Q: The target is a helix-turn-helix transcriptional regulator from Bacteroidaceae, with this sequence: MDIGNAIKLLRKRKDISQKELSNLCGISANALCSIESGGTFPSKSTIAKICNALKIPESYLLLFSISEEDIPENKRILYKTLCESIKEDLIQNL

The starting design is a 63-residue minibinder: SLVRAFLELVRERFERMMREHFPGDSPSARIMRRLGEELMRAAERLAREFKRKPGLDELIDDQ

Co-folded model of the target and the binder:
Amino acid sequence: MDIGNAIKLLRKRKDISQKELSNLCGISANALCSIESGGTFPSKSTIAKICNALKIPESYLLLFSISEEDIPENKRILYKTLCESIKEDLIQNL
Amino acid sequence: SLVRAFLELVRERFERMMREHFPGDSPSARIMRRLGEELMRAAERLAREFKRKPGLDELIDDQ
Repeated sequence: MDIGNAIKLLRKRKDISQKELSNLCGISANALCSIESGGTFPSKSTIAKICNALKIPESYLLLFSISEEDIPENKRILYKTLCESIKEDLIQNL
Repeated sequence: SLVRAFLELVRERFERMMREHFPGDSPSARIMRRLGEELMRAAERLAREFKRKPGLDELIDDQ
């Protein structure tokens, strides 16, 4: 799962800067930057704060974080297409 | 089916994340496992909504 990239994409979709999101979460801008780049994995508490600031359920953040990287090569196109379709629907319902 | 295949992917990825970042039976791990149940319900609902999209029927034939 790539939770950092999911946070970045959802934050940009809502037109929120890193500074604004970090302020809402009570974490530093550097901490948020490290989380979004995959440098650090967020704590459960930080996940809750990010989802509250983005006004999305935590389950939706996790669902948007699903990565296709370890899918068997012969099924990769099928699962990538399905995952992209679901992620597009989640974005439209934000 | 396509729905079942997606749910297996979601569950496997969530369990992998749990092993890597929430090992053991800490309070945080217990909270995250409950979140996993919510994740699976959301995934099932969304996958059922997508079974009616054009093109997804072709994916169902990939058994």

Where does it sit on the target?

A: It lies against a mostly helical surface with some loops, where hydrophobic side chains mix with charged and polar ones. The structures and binding effects here are all model predictions, with no experiment behind them. Each variant is compared with the template, the best design so far.

Q: What does L9F+F14D do in helix 1?

A: Predicted binding is greatly reduced. In the template, L9 rests against the target's I66, I71 and Y79, and F14 against its L62. The variant has no reliable pose. Putting a charged aspartate beside leucine is plausibly costly, but the two substitutions cannot be separated.

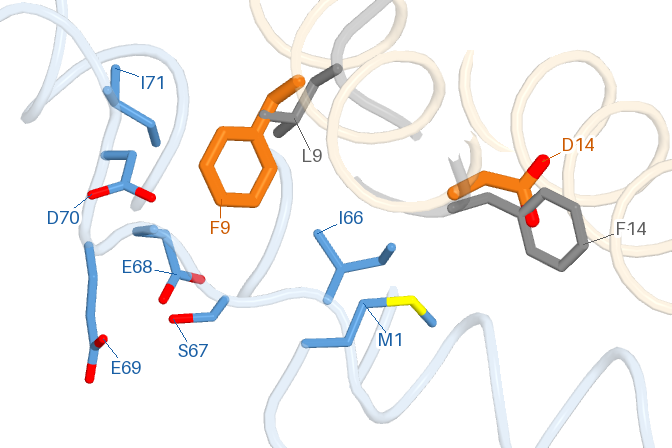
L9F+F14D, overlaid on the template's pose near target M1 and I66 to I71, with old side chains gray, new ones orange and target residues blue. These views use one predicted model apiece and draw its polar contacts as dashes; the text follows the consensus of the predictions, so the two can differ.

Q: And A42Y, in helix 2?

A: This is expected to be a weaker binder. A42 only grazes the target's S59, Y60 and L63. Tyrosine may be too large for that space, though the variant cannot be placed well enough to tell.

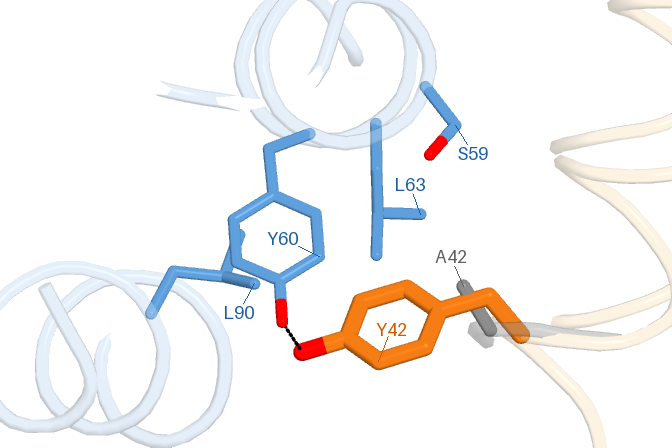
A42Y beside target S59, Y60, L63 and L90.

Q: What about R45L+L46W+F50W, further along that helix?

A: Predicted binding falls sharply. The template's R45 hydrogen-bonds to target Y60, while L46 and F50 together cover target S85, I86, D89 and L90. Leucine cannot make that bond, and two tryptophans might crowd each other, but the new arrangement is uncertain.

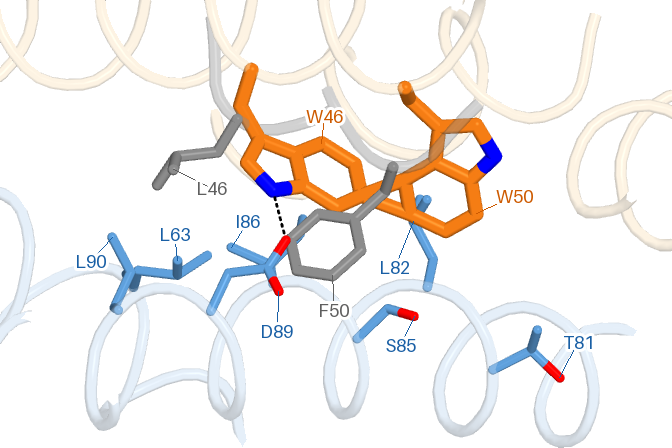
L46W+F50W with target L82, S85, I86, D89 and L90.

Q: How does R13P+F50W fare?

A: Predicted binding is reduced. R13, in helix 1, touches target M1 and I66 and hydrogen-bonds to the backbone of target S67. No dependable pose emerges. Proline lacks the backbone hydrogen a helix needs, which makes it a suspect, though the larger ring at 50 may contribute.

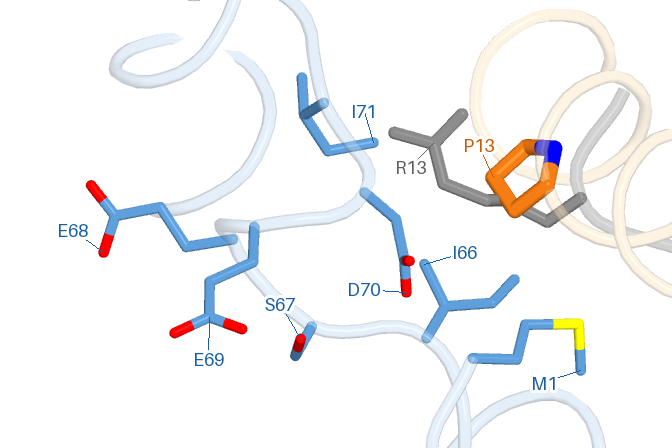
R13P near target M1, I66, S67 and D70.

Q: What happens with S28E, in helix 2?

A: Predicted binding is greatly improved, and this becomes the template. Serine barely reaches target K44, whereas glutamate lies against it and hydrogen-bonds to its backbone. The longer reach probably supplies an anchor, and a negative charge suits a lysine neighbor. Elsewhere, the binder's A5 loses contact with target Y79, and L9 with target I66.

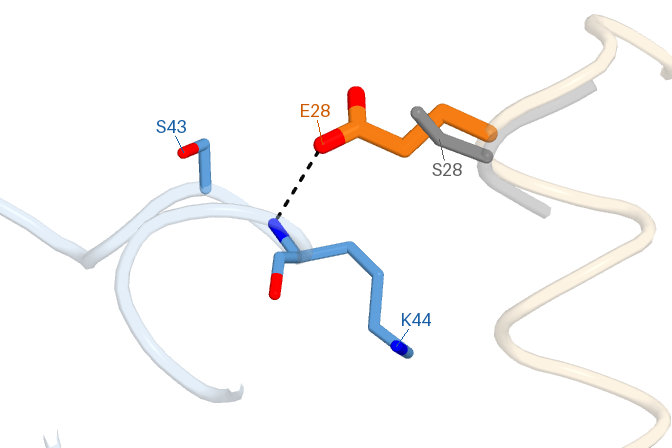
S28E beside target S43 and K44.

Q: What does L9E+R13K do to that template?

A: It is expected to make a much weaker binder. L9 now touches target I71, while R13 meets target M1 and D70 and bonds to the D70 backbone. The variant's placement is unclear, but glutamate would plausibly be unwelcome beside hydrophobic I71 and acidic D70.

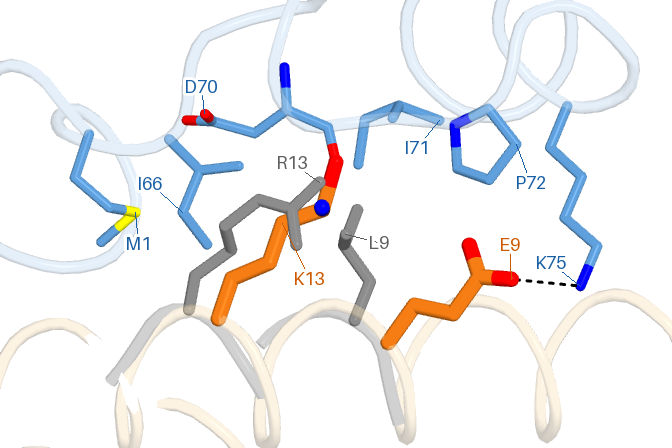
L9E+R13K near target M1, I66, D70 and I71.

Q: And L2F+R13H?

A: Predicted binding drops steeply. L2, at the start of helix 1, sits against target L78 and L82. Phenylalanine adds bulk there, and histidine may fit poorly where arginine reaches target D70. Without a trustworthy pose, neither explanation can be singled out.

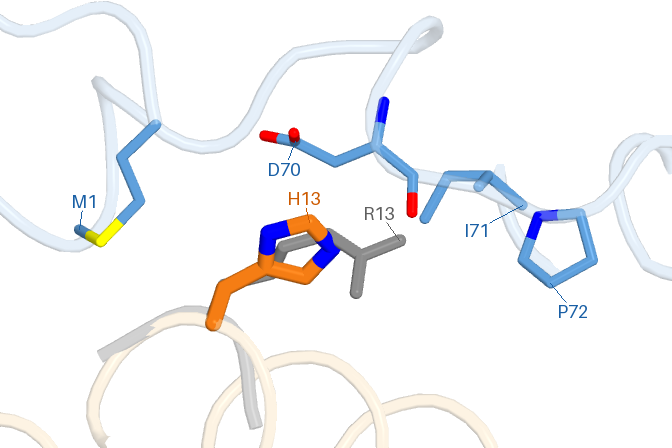
R13H, overlaid on the template's pose, with target M1, D70, I71 and P72.

Q: How about F14V+E28M+L46H?

A: A much weaker binder is expected, with no settled pose. Valine offers less surface to target L62, methionine gives up glutamate's hydrogen bond to target K44, and histidine brings polarity to target I86 and L90. Any of these could matter.

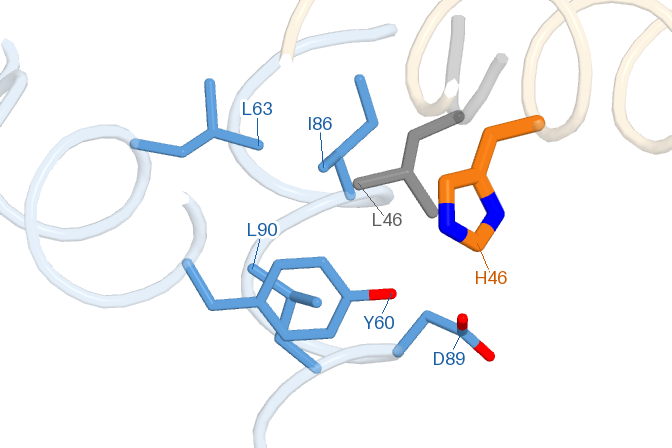
L46H, overlaid on the template's pose, among target Y60, L63, I86, D89 and L90.

Q: What comes of R13P+A47S?

A: Predicted binding is greatly reduced. A47, in helix 2, only brushes target L82 and I86, while R13 holds the target's D70 backbone. The variant cannot be positioned reliably. Proline may again distort helix 1, though it is not alone here either.

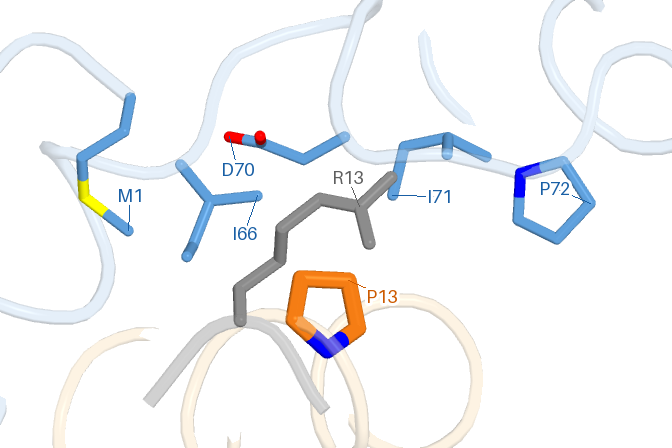
R13P with target M1, I66, D70, I71 and P72.

Q: And R45M by itself?

A: This is expected to bind far more weakly. Methionine keeps a long side chain but loses the charged group that hydrogen-bonds to target Y60. That bond or the charge seems important in this template, although there is no firm pose to confirm it.

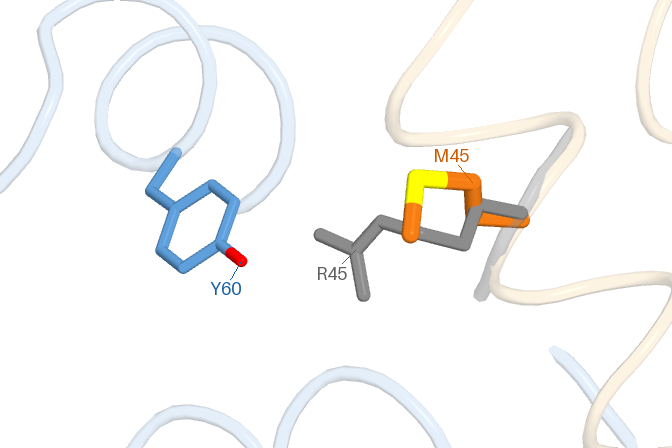
R45M, overlaid on the template's pose, beside target Y60.

Q: What does M17I+H21M+M32W give?

A: It gives a large reduction in predicted binding. In helix 1, M17 and H21 both lean on target F41, with M17 also touching target M1. In helix 2, M32 meets target K44. Reshaping the contacts around F41 may be costly, but the new geometry is unresolved.

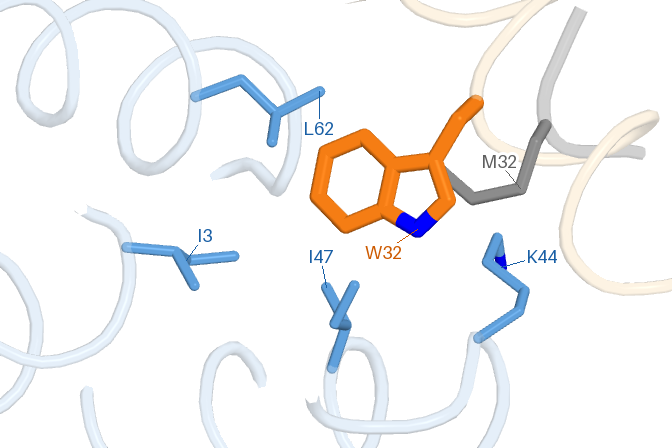
M32W, overlaid on the template's pose, near target I3, K44, I47 and L62.

Q: What about R16K+I31A?

A: This is expected to be a stronger binder, and both substitutions join the template. Position 16, in helix 1, has no lasting target contact as either arginine or lysine. Position 31, in helix 2, touches target K44 before and after. Alanine favors helices and may leave K44 more room, but the contacts do not explain the gain.

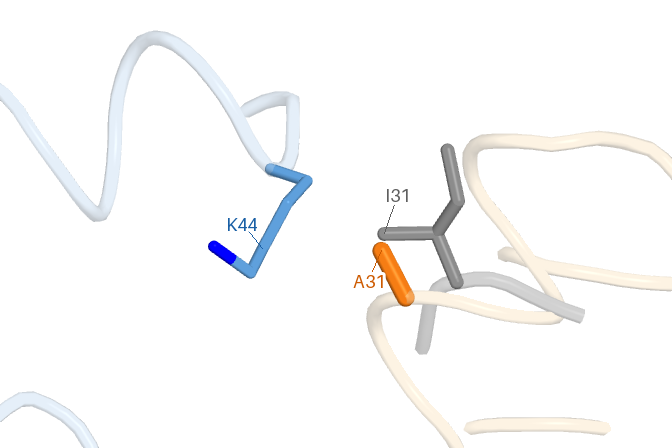
I31A beside target K44.

Q: How does L2Y+H21E+A47S compare?

A: Predicted binding is much reduced. Tyrosine at 2 touches target L78 as leucine does, and position 47 has no stable contact either way. Glutamate at 21, however, loses histidine's contact with target F41. A carboxylate is a poor partner for an aromatic face, so that is a plausible cause, though not an isolated one.

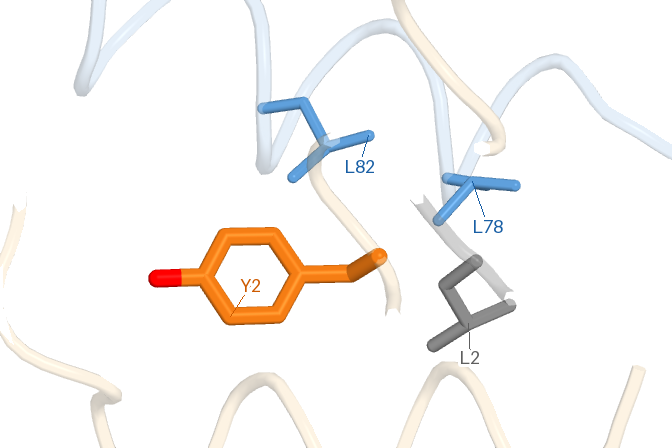
L2Y near target L78 and L82, with the old binder overlaid on the new pose.

Q: And M32W alone?

A: Predicted binding is essentially unchanged, so the template keeps methionine. Tryptophan retains target K44 and also reaches I3, F41, S43 and I47. The binder's R13 gains target I66, but E28 stops resting against K44, so gains and losses may cancel. This also suggests that the loss with M17I+H21M+M32W owes more to positions 17 and 21, although the templates differ.

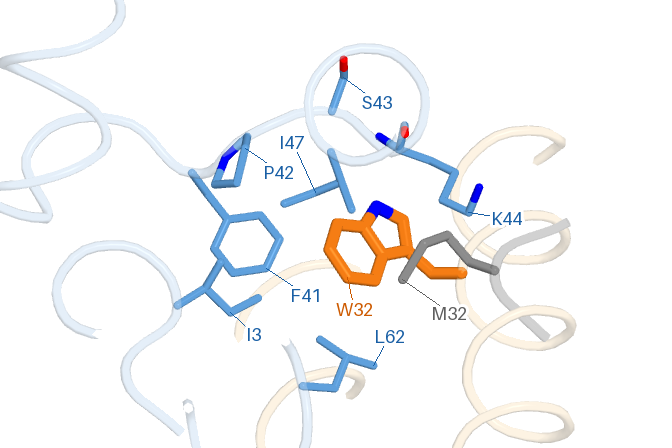
M32W among target I3, F41, S43, K44 and I47.

Q: What happens with K51L+P54R+L59K?

A: Predicted binding is improved, and all three are carried forward. None of the old residues holds a steady contact in the template. Late in helix 2, R54 now forms a salt bridge with target D89 and L51 grazes target L82, while K59, in helix 3, has no stable partner. The charge pair and the removal of a helical proline are both reasonable explanations, but the credit cannot be divided.

Elsewhere, the binder's R13, L39 and F50 gain target I66, S59 and D89 respectively, while L2 loses target L78 and L46 loses target I86.

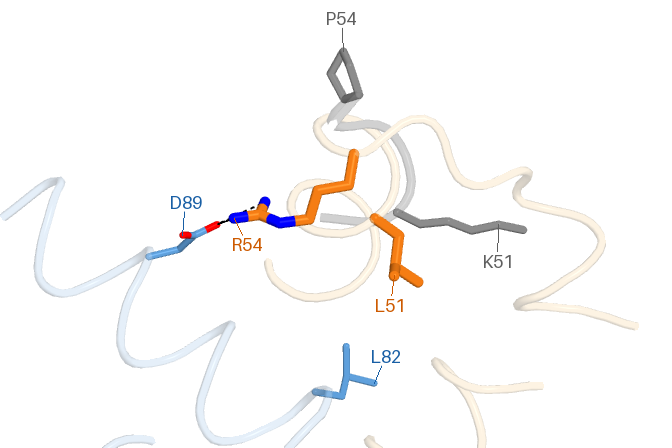
K51L+P54R near target L82 and D89, with the old binder overlaid on the new pose.

Q: Back in helix 1, what does V10Y+M17K do?

A: The variant is expected to be a much weaker binder. Tyrosine keeps valine's contact with target I66 and adds L63, including a hydrogen bond to its backbone. Lysine touches target M1 and F41 as methionine does, but brings a charge to nonpolar partners, which may be costly. Helix 1 may also shift: A5 and L9 lose target L78 and R13 loses target M1, while F14 gains M1 and the loop residue F22 gains target S43.

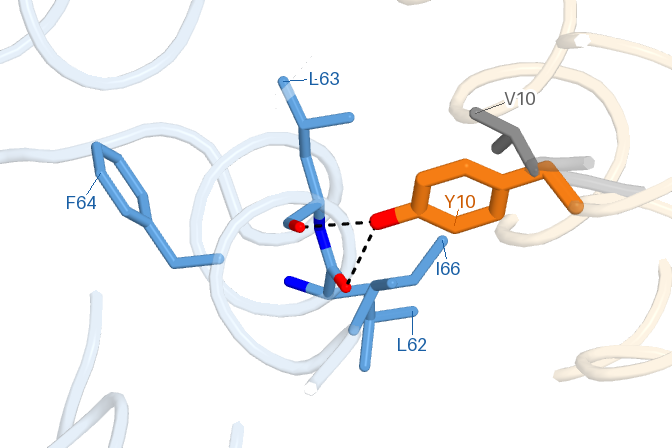
V10Y with target L62, L63, F64 and I66.

Q: And L9H+L46Y?

A: Predicted binding is reduced. Histidine at 9 keeps target I71 but trades L78 for D70. Tyrosine at 46 keeps target Y60 and trades L90 for I86 and D89, hydrogen-bonding to the latter. Although F50 gains target T81, helix 1 loses several contacts: A5 with target L78, F6 with target C83, and the salt bridge from E12 to target K75. The new hydrogen bond apparently does not make up for those losses.

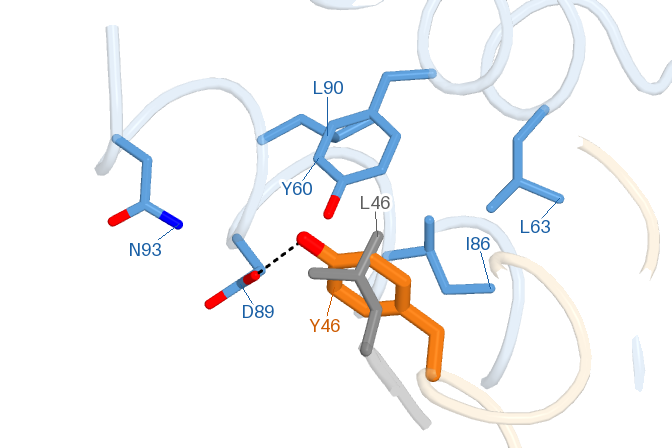
L46Y among target Y60, I86, D89, L90 and N93.

Q: How does E8D+R13A+F50W fare?

A: Predicted binding is about the same, and the template stays. Position 8 has no persistent contact in either form. Alanine at 13 still touches target M1, I66 and D70, but loses I71 and the backbone bond to D70. Tryptophan at 50 keeps target L82, S85 and I86, loses D89, and hydrogen-bonds to S85, as R54 now does too. These effects may offset each other. Evidently neither losing R13 nor adding W50 is always harmful, which fits proline being the difficulty in R13P+F50W.

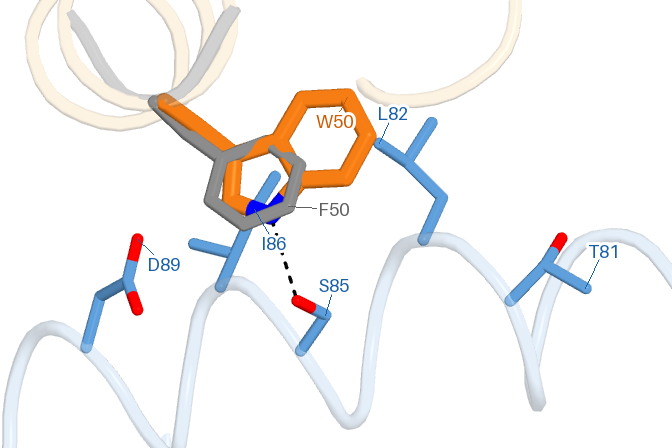
F50W beside target T81, L82, S85, I86 and D89.

Q: What about L39Y, in helix 2?

A: A weaker binder is expected. Leucine lies against target S59, L62 and L63. Tyrosine keeps both leucines but exchanges S59 for M1, suggesting that the longer, flat ring fits this patch less well than a compact aliphatic side chain.

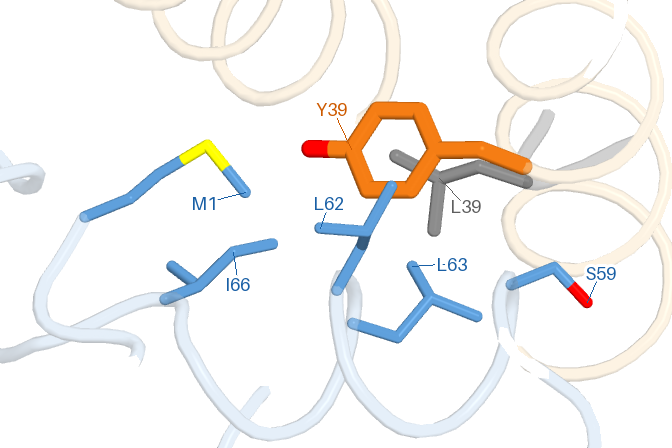
L39Y near target M1, S59, L62, L63 and I66.

Q: Which design ranks highest overall?

A: The one carrying R16K+S28E+I31A+K51L+P54R+L59K, which has a confidently modelled interface and is expected to be a much stronger binder than the start: SLVRAFLELVRERFEKMMREHFPGDSPEARAMRRLGEELMRAAERLAREFLRKRGLDEKIDDQ

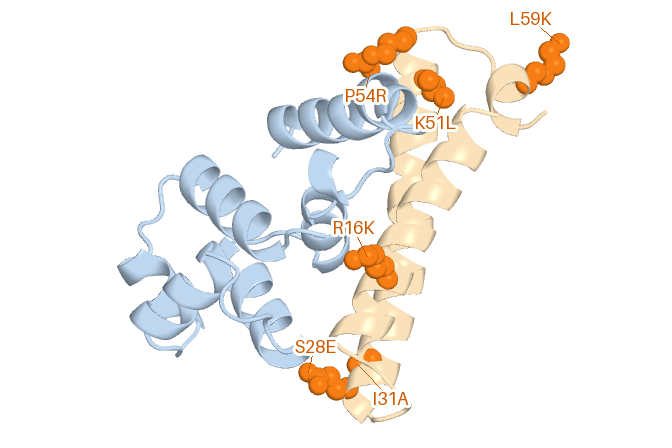
The whole final complex, with the target pale blue, the binder pale orange and side chains that differ from the start as orange spheres.

Q: So what does this target want from a binder?

A: The predictions favor a hydrophobic face with polar anchors at its edges. On helix 1, F6 covers target L82, C83 and I86, while A5, L9, V10 and F14 spread across target L78, I71, I66 and L62. The binder's M17, H21 and F22 gather around target F41. On helix 2, L35 and L39 meet the patch around target L62, L46 meets target Y60 and L90, and an aromatic ring at 50 covers target I86.

Among the anchors, glutamate at 28, bonded to the target's K44 backbone, has the clearest support. Alanine at 31 and arginine at 54, opposite target D89, are favored as parts of combinations. E12 pairs with target K75, and R13 bonds to target D70 but appears replaceable in some settings. R45 is worth keeping, even though its bond to target Y60 is not a steady feature of the final interface.

The predictions disfavor tyrosine at 39 or 42, and combinations that put proline at 13 or new charges at 9, 14, 17 or 21. A larger side chain that touches more of the target does not, for that reason alone, improve predicted binding.